Minibinder substitutions against a bacterial nucleotidyltransferase

The target is a bacterial nucleotidyltransferase, or possibly one domain of it.

Target sequence: MAQNPDVRWRQRFENFQQALAQLLGAAELARTRPLSKLEQQGLIQAFEFTHELAWNTLKDFLARRGNTARIYGARDATREAFAADLIEDGQIWMKMLESRNATTHTYDEATADRMTQDILTRYVTEFEKLRDTLNKIGAEEGE

Starting binder sequence: MKKMSEEDKEVLRFFLKLFDFWSKNLVDFIEDMEEDDGGDDKEEYIEEATFFLSQLLKYFEILVEFLMQ

Structure prediction before any mutation:
């Protein structure tokens, strides 16, 4: 039995918002003091989790709107979300994906530090913009 | 000394929650791939699945190394 498309994207969006809240808490801590190595890994993990929920939310939302493009992963979701004006800066979102993938091959201190800075200065803002965009659309479309 | 702080324990609990999430998400991803009858871009499916698995293994290894110091 197929899920109700409106229920599916809203459930994923709620999970994304919870993940973002956790990421924002870690980001706030990082602004007040240096993170330990384990805390830094936790920040990066929270980013990757939030990003995964974000692109799957976008995939489900686009499917609910009748988008027939085949979305096989985060790259496709990013392209389609940018084309649909759901995200404003496609290049930063593609950078998120590159950052995510960089952690699969190396986890040295320089890579972790660079990713931490990008999360704090660029990526959390993009997630907040997406949250605000989808909240606005969700309120306008009802239910 | 190898005793975990309370902050370290919170990261571990978060990782275990993420393990559950990634496992379920992988199953959903595979089911979506099977329902996509015309999908022929297996490279992106493999990229996403490889990422899920590599993150589970990487964070597990990081925590083990931390505890062994």
């Amino acid at each position: 039995m197929a899920q109700n498309p409106d229920v599916r994207w809203r459930q994923r969006f709620e999970n994304f918002q919870q993940a973002l809240a956790q990421l924002l808490g870690a980001a706030e801590l990082a602004r007040t003091r240096p993170l330990s190595k384990l805390e830094q890994q936790g920040l990066i993990q929270a980013f990757e989790f939030t990003h995964e929920l974000a692109w799957n939310t976008l995939k489900d939302f686009l499917a609910r709107r009748g988008n027939t493009a085949r979305i096989y992963g985060a790259r496709d979701a990013t392209r389609e979300a940018f084309a649909a004006d759901l995200i404003e800066d496609g290049q930063i979102w593609m950078k998120m994906l590159e950052s995510r993938n960089a952690t699969t091959h190396t986890y040295d201190e320089a890579t972790a530090d660079r990713m931490t800075q990008d999360i704090l200065t660029r990526y959390v803002t993009e997630f907040e913009k997406l949250r605000d965009t989808l909240n606005k659309i969700g309120a306008e479309e009802g239910e | 000394m190898k005793k975990m702080s309370e902050e370290d324990k919170e990261v571990l609990r978060f990782f275990l929650k993420l393990f559950d999430f990634w496992s379920k998400n992988l199953v959903d991803f595979i089911e979506d791939m099977e329902e996509d009858d015309g999908g022929d871009d297996k490279e992106e499916y493999i990229e996403e699945a490889t990422f899920f698995l590599s993150q589970l293994l990487k964070y597990f290894e990081i925590l083990v190394e931390f505890l062994m110091q």

Nothing here is measured in a lab: the structures and the effect of each substitution are all computational predictions.

The first step, K17->F in the binder's first helix, is predicted to be neutral. K17 has no stable contact with the target, and the variant cannot be placed with confidence, so what the ring does is unknown. The starting design remains the current lead.

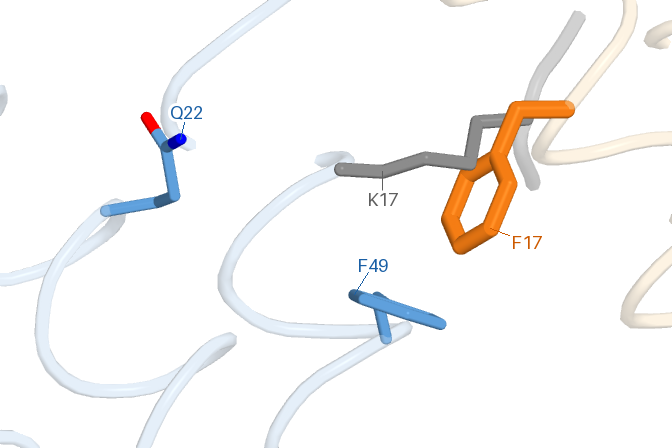
K17->F near target Q22 and F49, with the old side chain in gray, the new one in orange and target residues in blue. In every panel, a dashed line is a polar contact in that particular model; only those that persist from model to model count as bonds in the text.

D37->E, in the loop between the binder's helices, also makes no difference to the calculation and is dropped. Neither acid holds a contact with the target, which plausibly makes the extra length irrelevant. Elsewhere, binder F66 comes to rest against target L38.

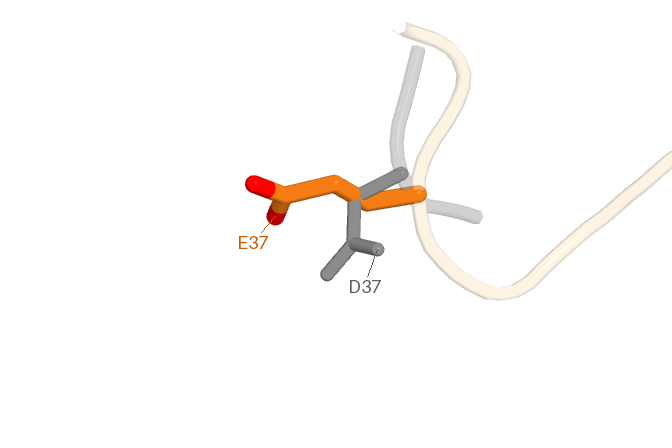
D37->E, with no target residue close enough to be drawn.

G38->D with F51->A is predicted to be deleterious and is discarded. In the current lead, the loop residue G38 forms a backbone hydrogen bond with target R70, while F51, on the second helix, lies against target E48, R100 and T104. The variant has no reliable placement. Alanine removes a broad packing surface and aspartate may restrict a loop that needs glycine's flexibility, so either could be responsible.

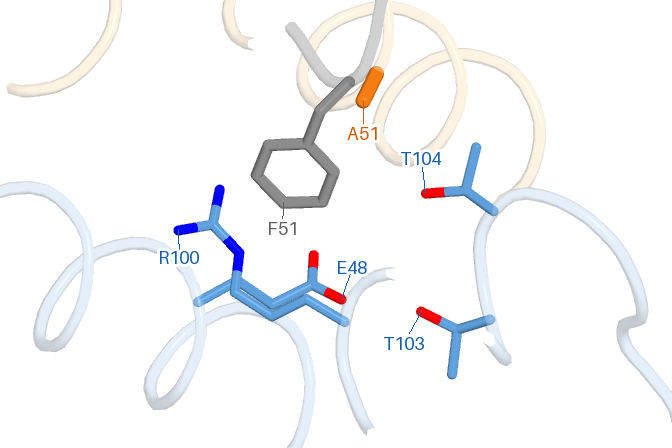
F51->A with target E48, R100, T103 and T104.

F51->Y on its own comes out neutral. Tyrosine still packs against target R100, though the contacts with target E48 and T104 go, as does the one between binder V11 and target L38. An aromatic ring against the arginine may be enough here. The current lead keeps F51.

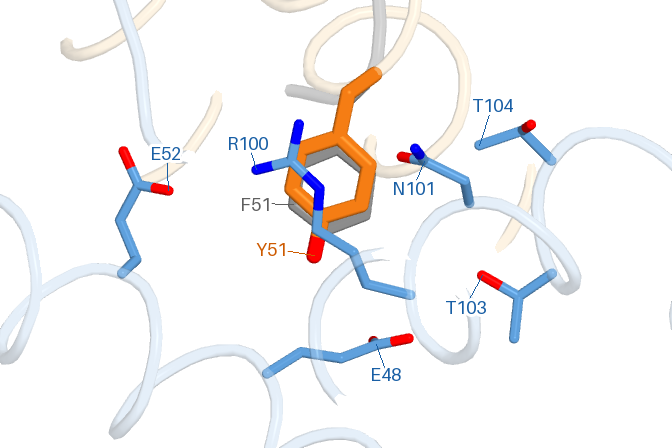
F51->Y with target E48, R100, T104 and their neighbors.

The next step combines F15->S, K17->Q and T50->E, and the calculation favors it. On the first helix, serine gives up the packing of F15 against target Q45, and Q17 is as detached as the lysine was. On the second, E50 grazes target T104, where threonine had no lasting contact. These contacts do not explain the gain, and no one substitution can be credited. All three enter the current lead.

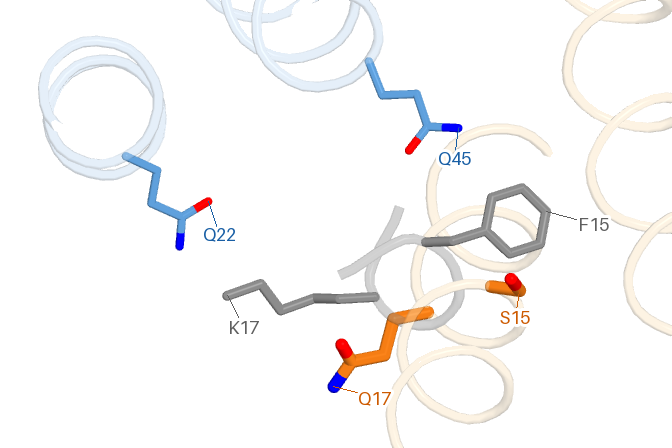
F15->S and K17->Q with target Q22 and Q45.

W22->K with F29->W, both in the first helix, is predicted to be neutral. W22 lies across target E48 and E52; lysine keeps the packing on E52 and adds a salt bridge to it. F29 only brushes target Y72, whereas tryptophan hydrogen-bonds to its backbone. Binder F14, Q17 and L18 gain packing, but binder D28 loses its salt bridge to target R12 and binder Y59 leaves target Q45. Gains and losses may cancel, and neither substitution is kept.

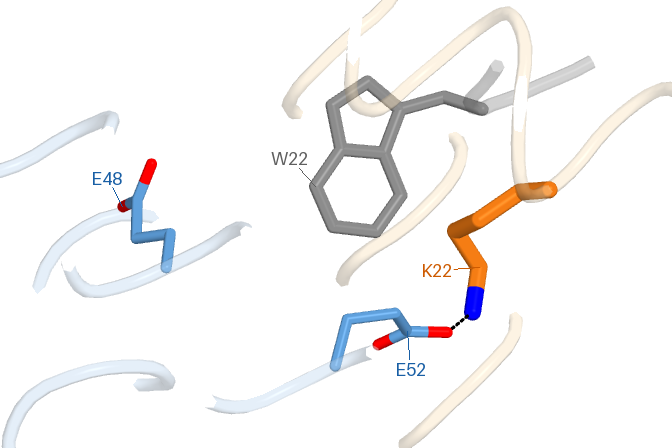
W22->K with target E48 and E52.

The calculation disfavors W22->Y with S54->M, and the current lead stands. The complex becomes too uncertain to read new contacts from. Tyrosine offers target E48 and E52 a smaller ring, while methionine puts a long side chain where S54, on the second helix, sits against target T104. Since the previous step did without W22, crowding at position 54 is a reasonable but untested guess.

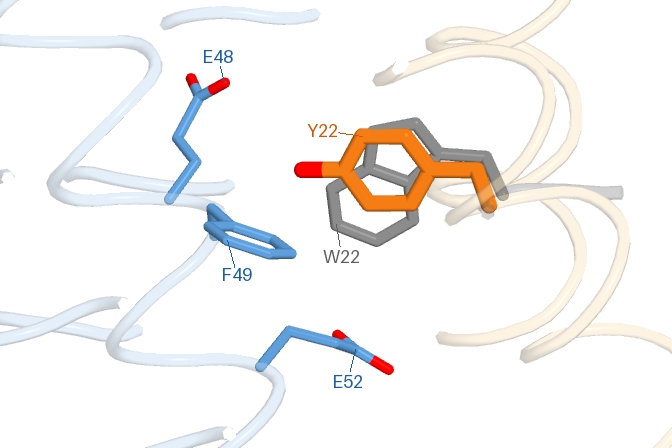
W22->Y with target E48, F49 and E52.

D28->Q with F51->M is predicted to be deleterious, and is rejected. In the current lead, D28 on the first helix pairs with target R12, and F51 rests on target R100. Glutamine lacks the charge and methionine lacks the flat ring, but the variant yields no trustworthy complex to show which matters. The R12 salt bridge has already vanished in a neutral step, which points tentatively to the ring.

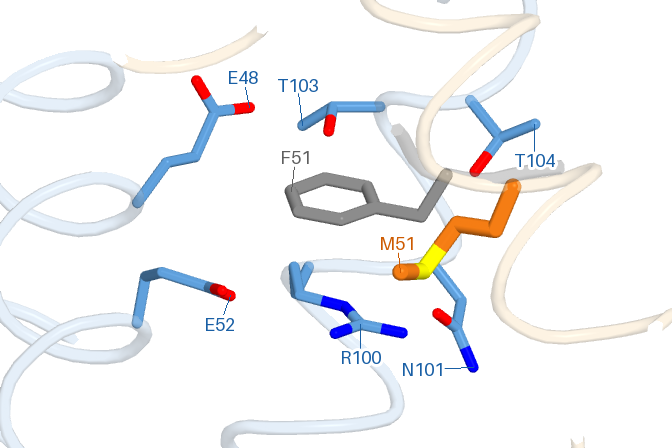
F51->M, laid onto the earlier design's pose, with target E48, R100 and T104.

D41->E with E44->N is neutral in the calculation and is not adopted. Both acids at loop position 41 pack against target Y72. E44, early in the second helix, fits against target Y72, G73, R75 and D76 and hydrogen-bonds to the backbone of the last three, while N44 makes just a hydrogen bond to D76. Both original acids sit near the negative charge of target D76, so relief from repulsion may offset the lost contacts.

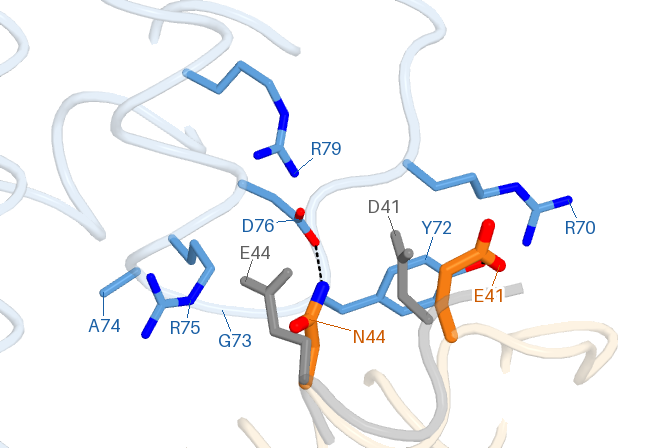
D41->E and E44->N with target Y72, G73, R75 and D76.

E47->D with E48->R, neighbors on the second helix, is disfavored by the calculation. Binder E47 forms a salt bridge with target R75 and a hydrogen bond with target N101; the shorter D47 pairs with target R100 instead. Binder E48 packs on target G73, hydrogen-bonds to the backbone of A74 and forms a salt bridge with R100. Arginine trades all this for packing on target W55 and a hydrogen bond to the Y72 backbone. A positive charge probably suits this arginine-rich patch poorly, though D47 may share the blame. Both are dropped.

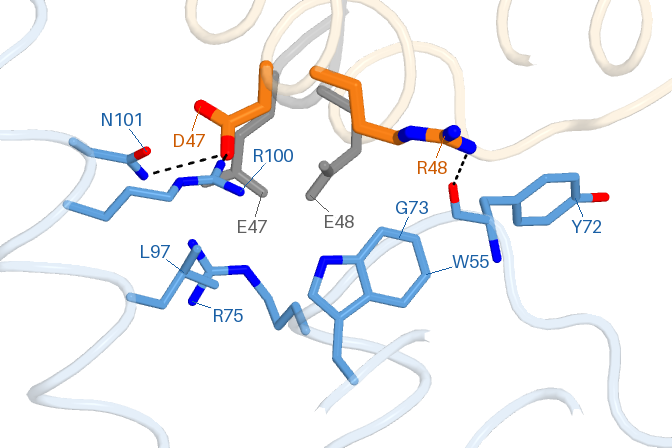
E47->D and E48->R with target W55, Y72, R75, R100 and N101.

Taken alone, E44->N is predicted to be neutral. Asparagine packs against target Y72 and hydrogen-bonds to D76, replacing the glutamate's wider network along that stretch of the target. This position evidently does not need a charge in the model. The current lead retains E44.

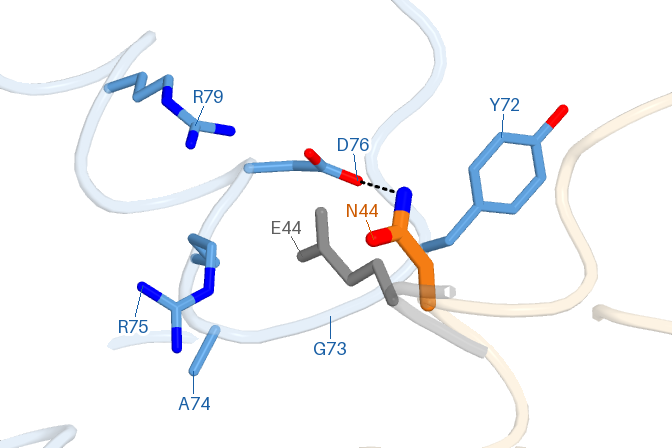
E44->N with target Y72, G73, R75 and D76.

Three second-helix substitutions together, Y45->R, F51->N and S54->N, are predicted to be deleterious and are set aside. The original residues pack against target Y72, R100 and T104 respectively, and no dependable arrangement emerges without them. Their effects cannot be separated, although this is again a disfavored variant with no ring at position 51.

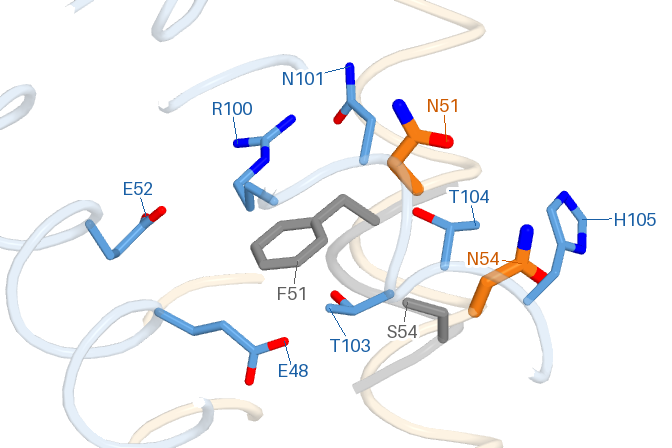
F51->N and S54->N, laid onto the earlier design's pose, with target E48, R100, T104 and H105.

The loop substitution D36->E leaves the prediction about level. D36 forms a salt bridge with target R70 and both packs against and hydrogen-bonds to Y72. Glutamate loses the hydrogen bond but keeps the rest and adds packing on R70. Either acid appears to serve, and D36 stays.

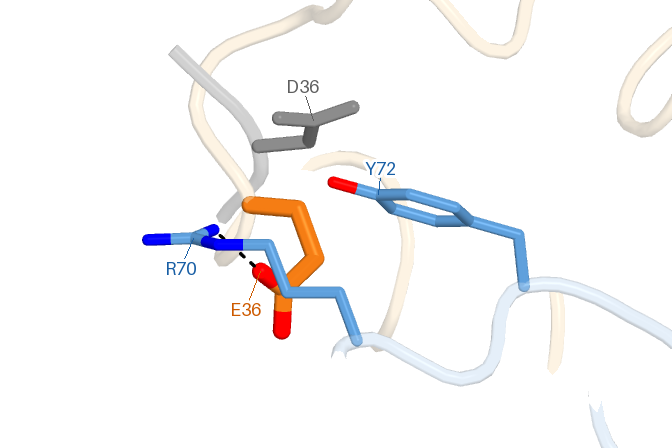
D36->E with target R70 and Y72.

Y45->F is predicted to be neutral. Without the hydroxyl, the ring no longer stays against target Y72 or any other target residue, which suggests that this contact contributes little to the current lead. Y45 is retained.

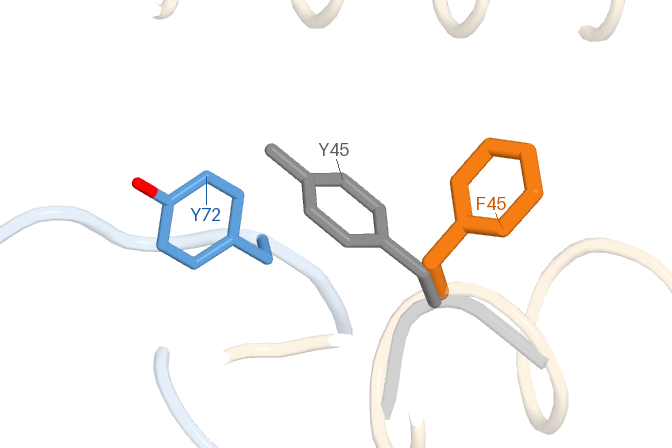
Y45->F with target Y72.

F52->Y, on the second helix, is predicted to be beneficial. Binder F52 packs against target E52, and tyrosine preserves that packing while adding a hydrogen bond to the same residue. The likely reason for the gain is that a carboxylate lying beside a nonpolar ring now has a hydroxyl partner. This variant becomes the current lead.

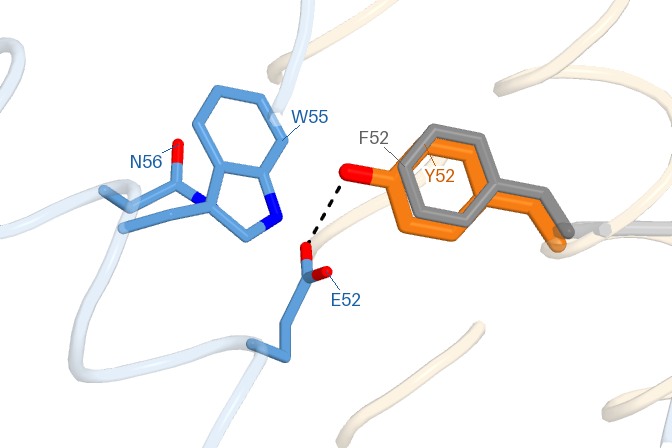
F52->Y with target E52, W55 and N56.

The calculation disfavors E31->K with E48->V, and neither is carried forward. Binder E31, on the first helix, only skims target M1, and lysine holds no contact. Valine at position 48 makes glancing contact with target Y72 and G73 and cannot supply the acid's bonds to target R100 and the A74 backbone. The binder shifts, gaining a hydrogen bond from its N25 to target E52 but losing salt bridges from its D28 and D32 to target R12 and R8. Removing the acid at 48 is the likelier cause, though it is not isolated.

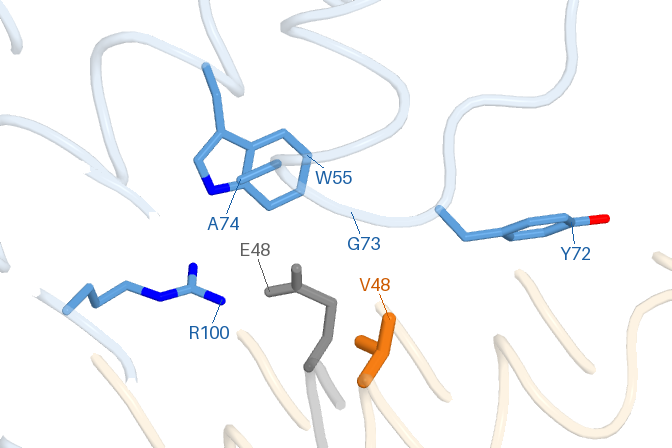
E48->V with target W55, Y72, G73, A74 and R100.

F14->H with E48->D is predicted to be strongly beneficial, and both join the current lead. On the first helix, F14 hardly reaches target Q45, whereas histidine hydrogen-bonds to it. Binder D48 keeps the contacts with target G73, A74 and R100, but no longer sits close to the like charge of target E52. Binder Y45 gains packing on target G73 and a hydrogen bond to D76, and binder D32 settles against target Y72, although the salt bridges to target R8 and R12 and the packing of binder D41 are lost. The new polar contacts and reduced repulsion could both help, and the credit cannot be divided.

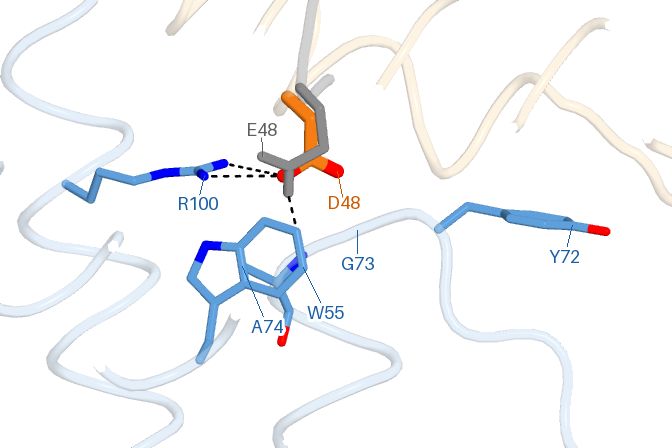
E48->D with target W55, Y72, G73, A74 and R100.

That variant is the best design overall. It carries F14->H, F15->S, K17->Q, E48->D, T50->E and F52->Y, and is predicted to be far better than the start, with a confidently modelled interface.

Final binder sequence: MKKMSEEDKEVLRHSLQLFDFWSKNLVDFIEDMEEDDGGDDKEEYIEDAEFYLSQLLKYFEILVEFLMQ

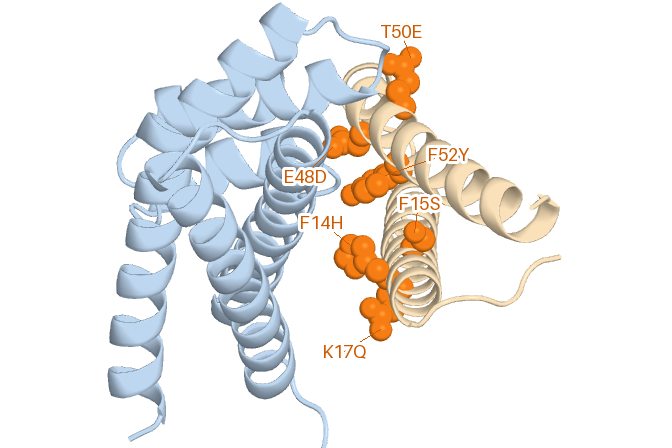
The whole final complex, with the target in pale blue, the binder in pale orange and side chains that differ from the start as orange spheres.

For this target, the predictions favor acids facing the arginines: binder D48 at target R100, E47 at R75, and either acid at position 36 for R70. The short acid at 48 appears to suit best, reaching its partners while staying clear of target E52. The target's acidic and polar side chains are well served by rings that can hydrogen-bond, most clearly binder Y52 at target E52, and probably H14 at target Q45. Position 51 seems to need phenylalanine or tyrosine against target R100. Binder L18 and F21 provide hydrophobic packing around target F49, and binder N25, D32 and K58 pair with target E52, K59 and E48, though none of these is varied. Binder positions 37 and 44 tolerate the changes tried. The choices to avoid are a non-aromatic residue at 51, a basic or hydrophobic one at 48, and perhaps anything larger than serine at 54, bearing in mind that each is disfavored only in combination with other substitutions.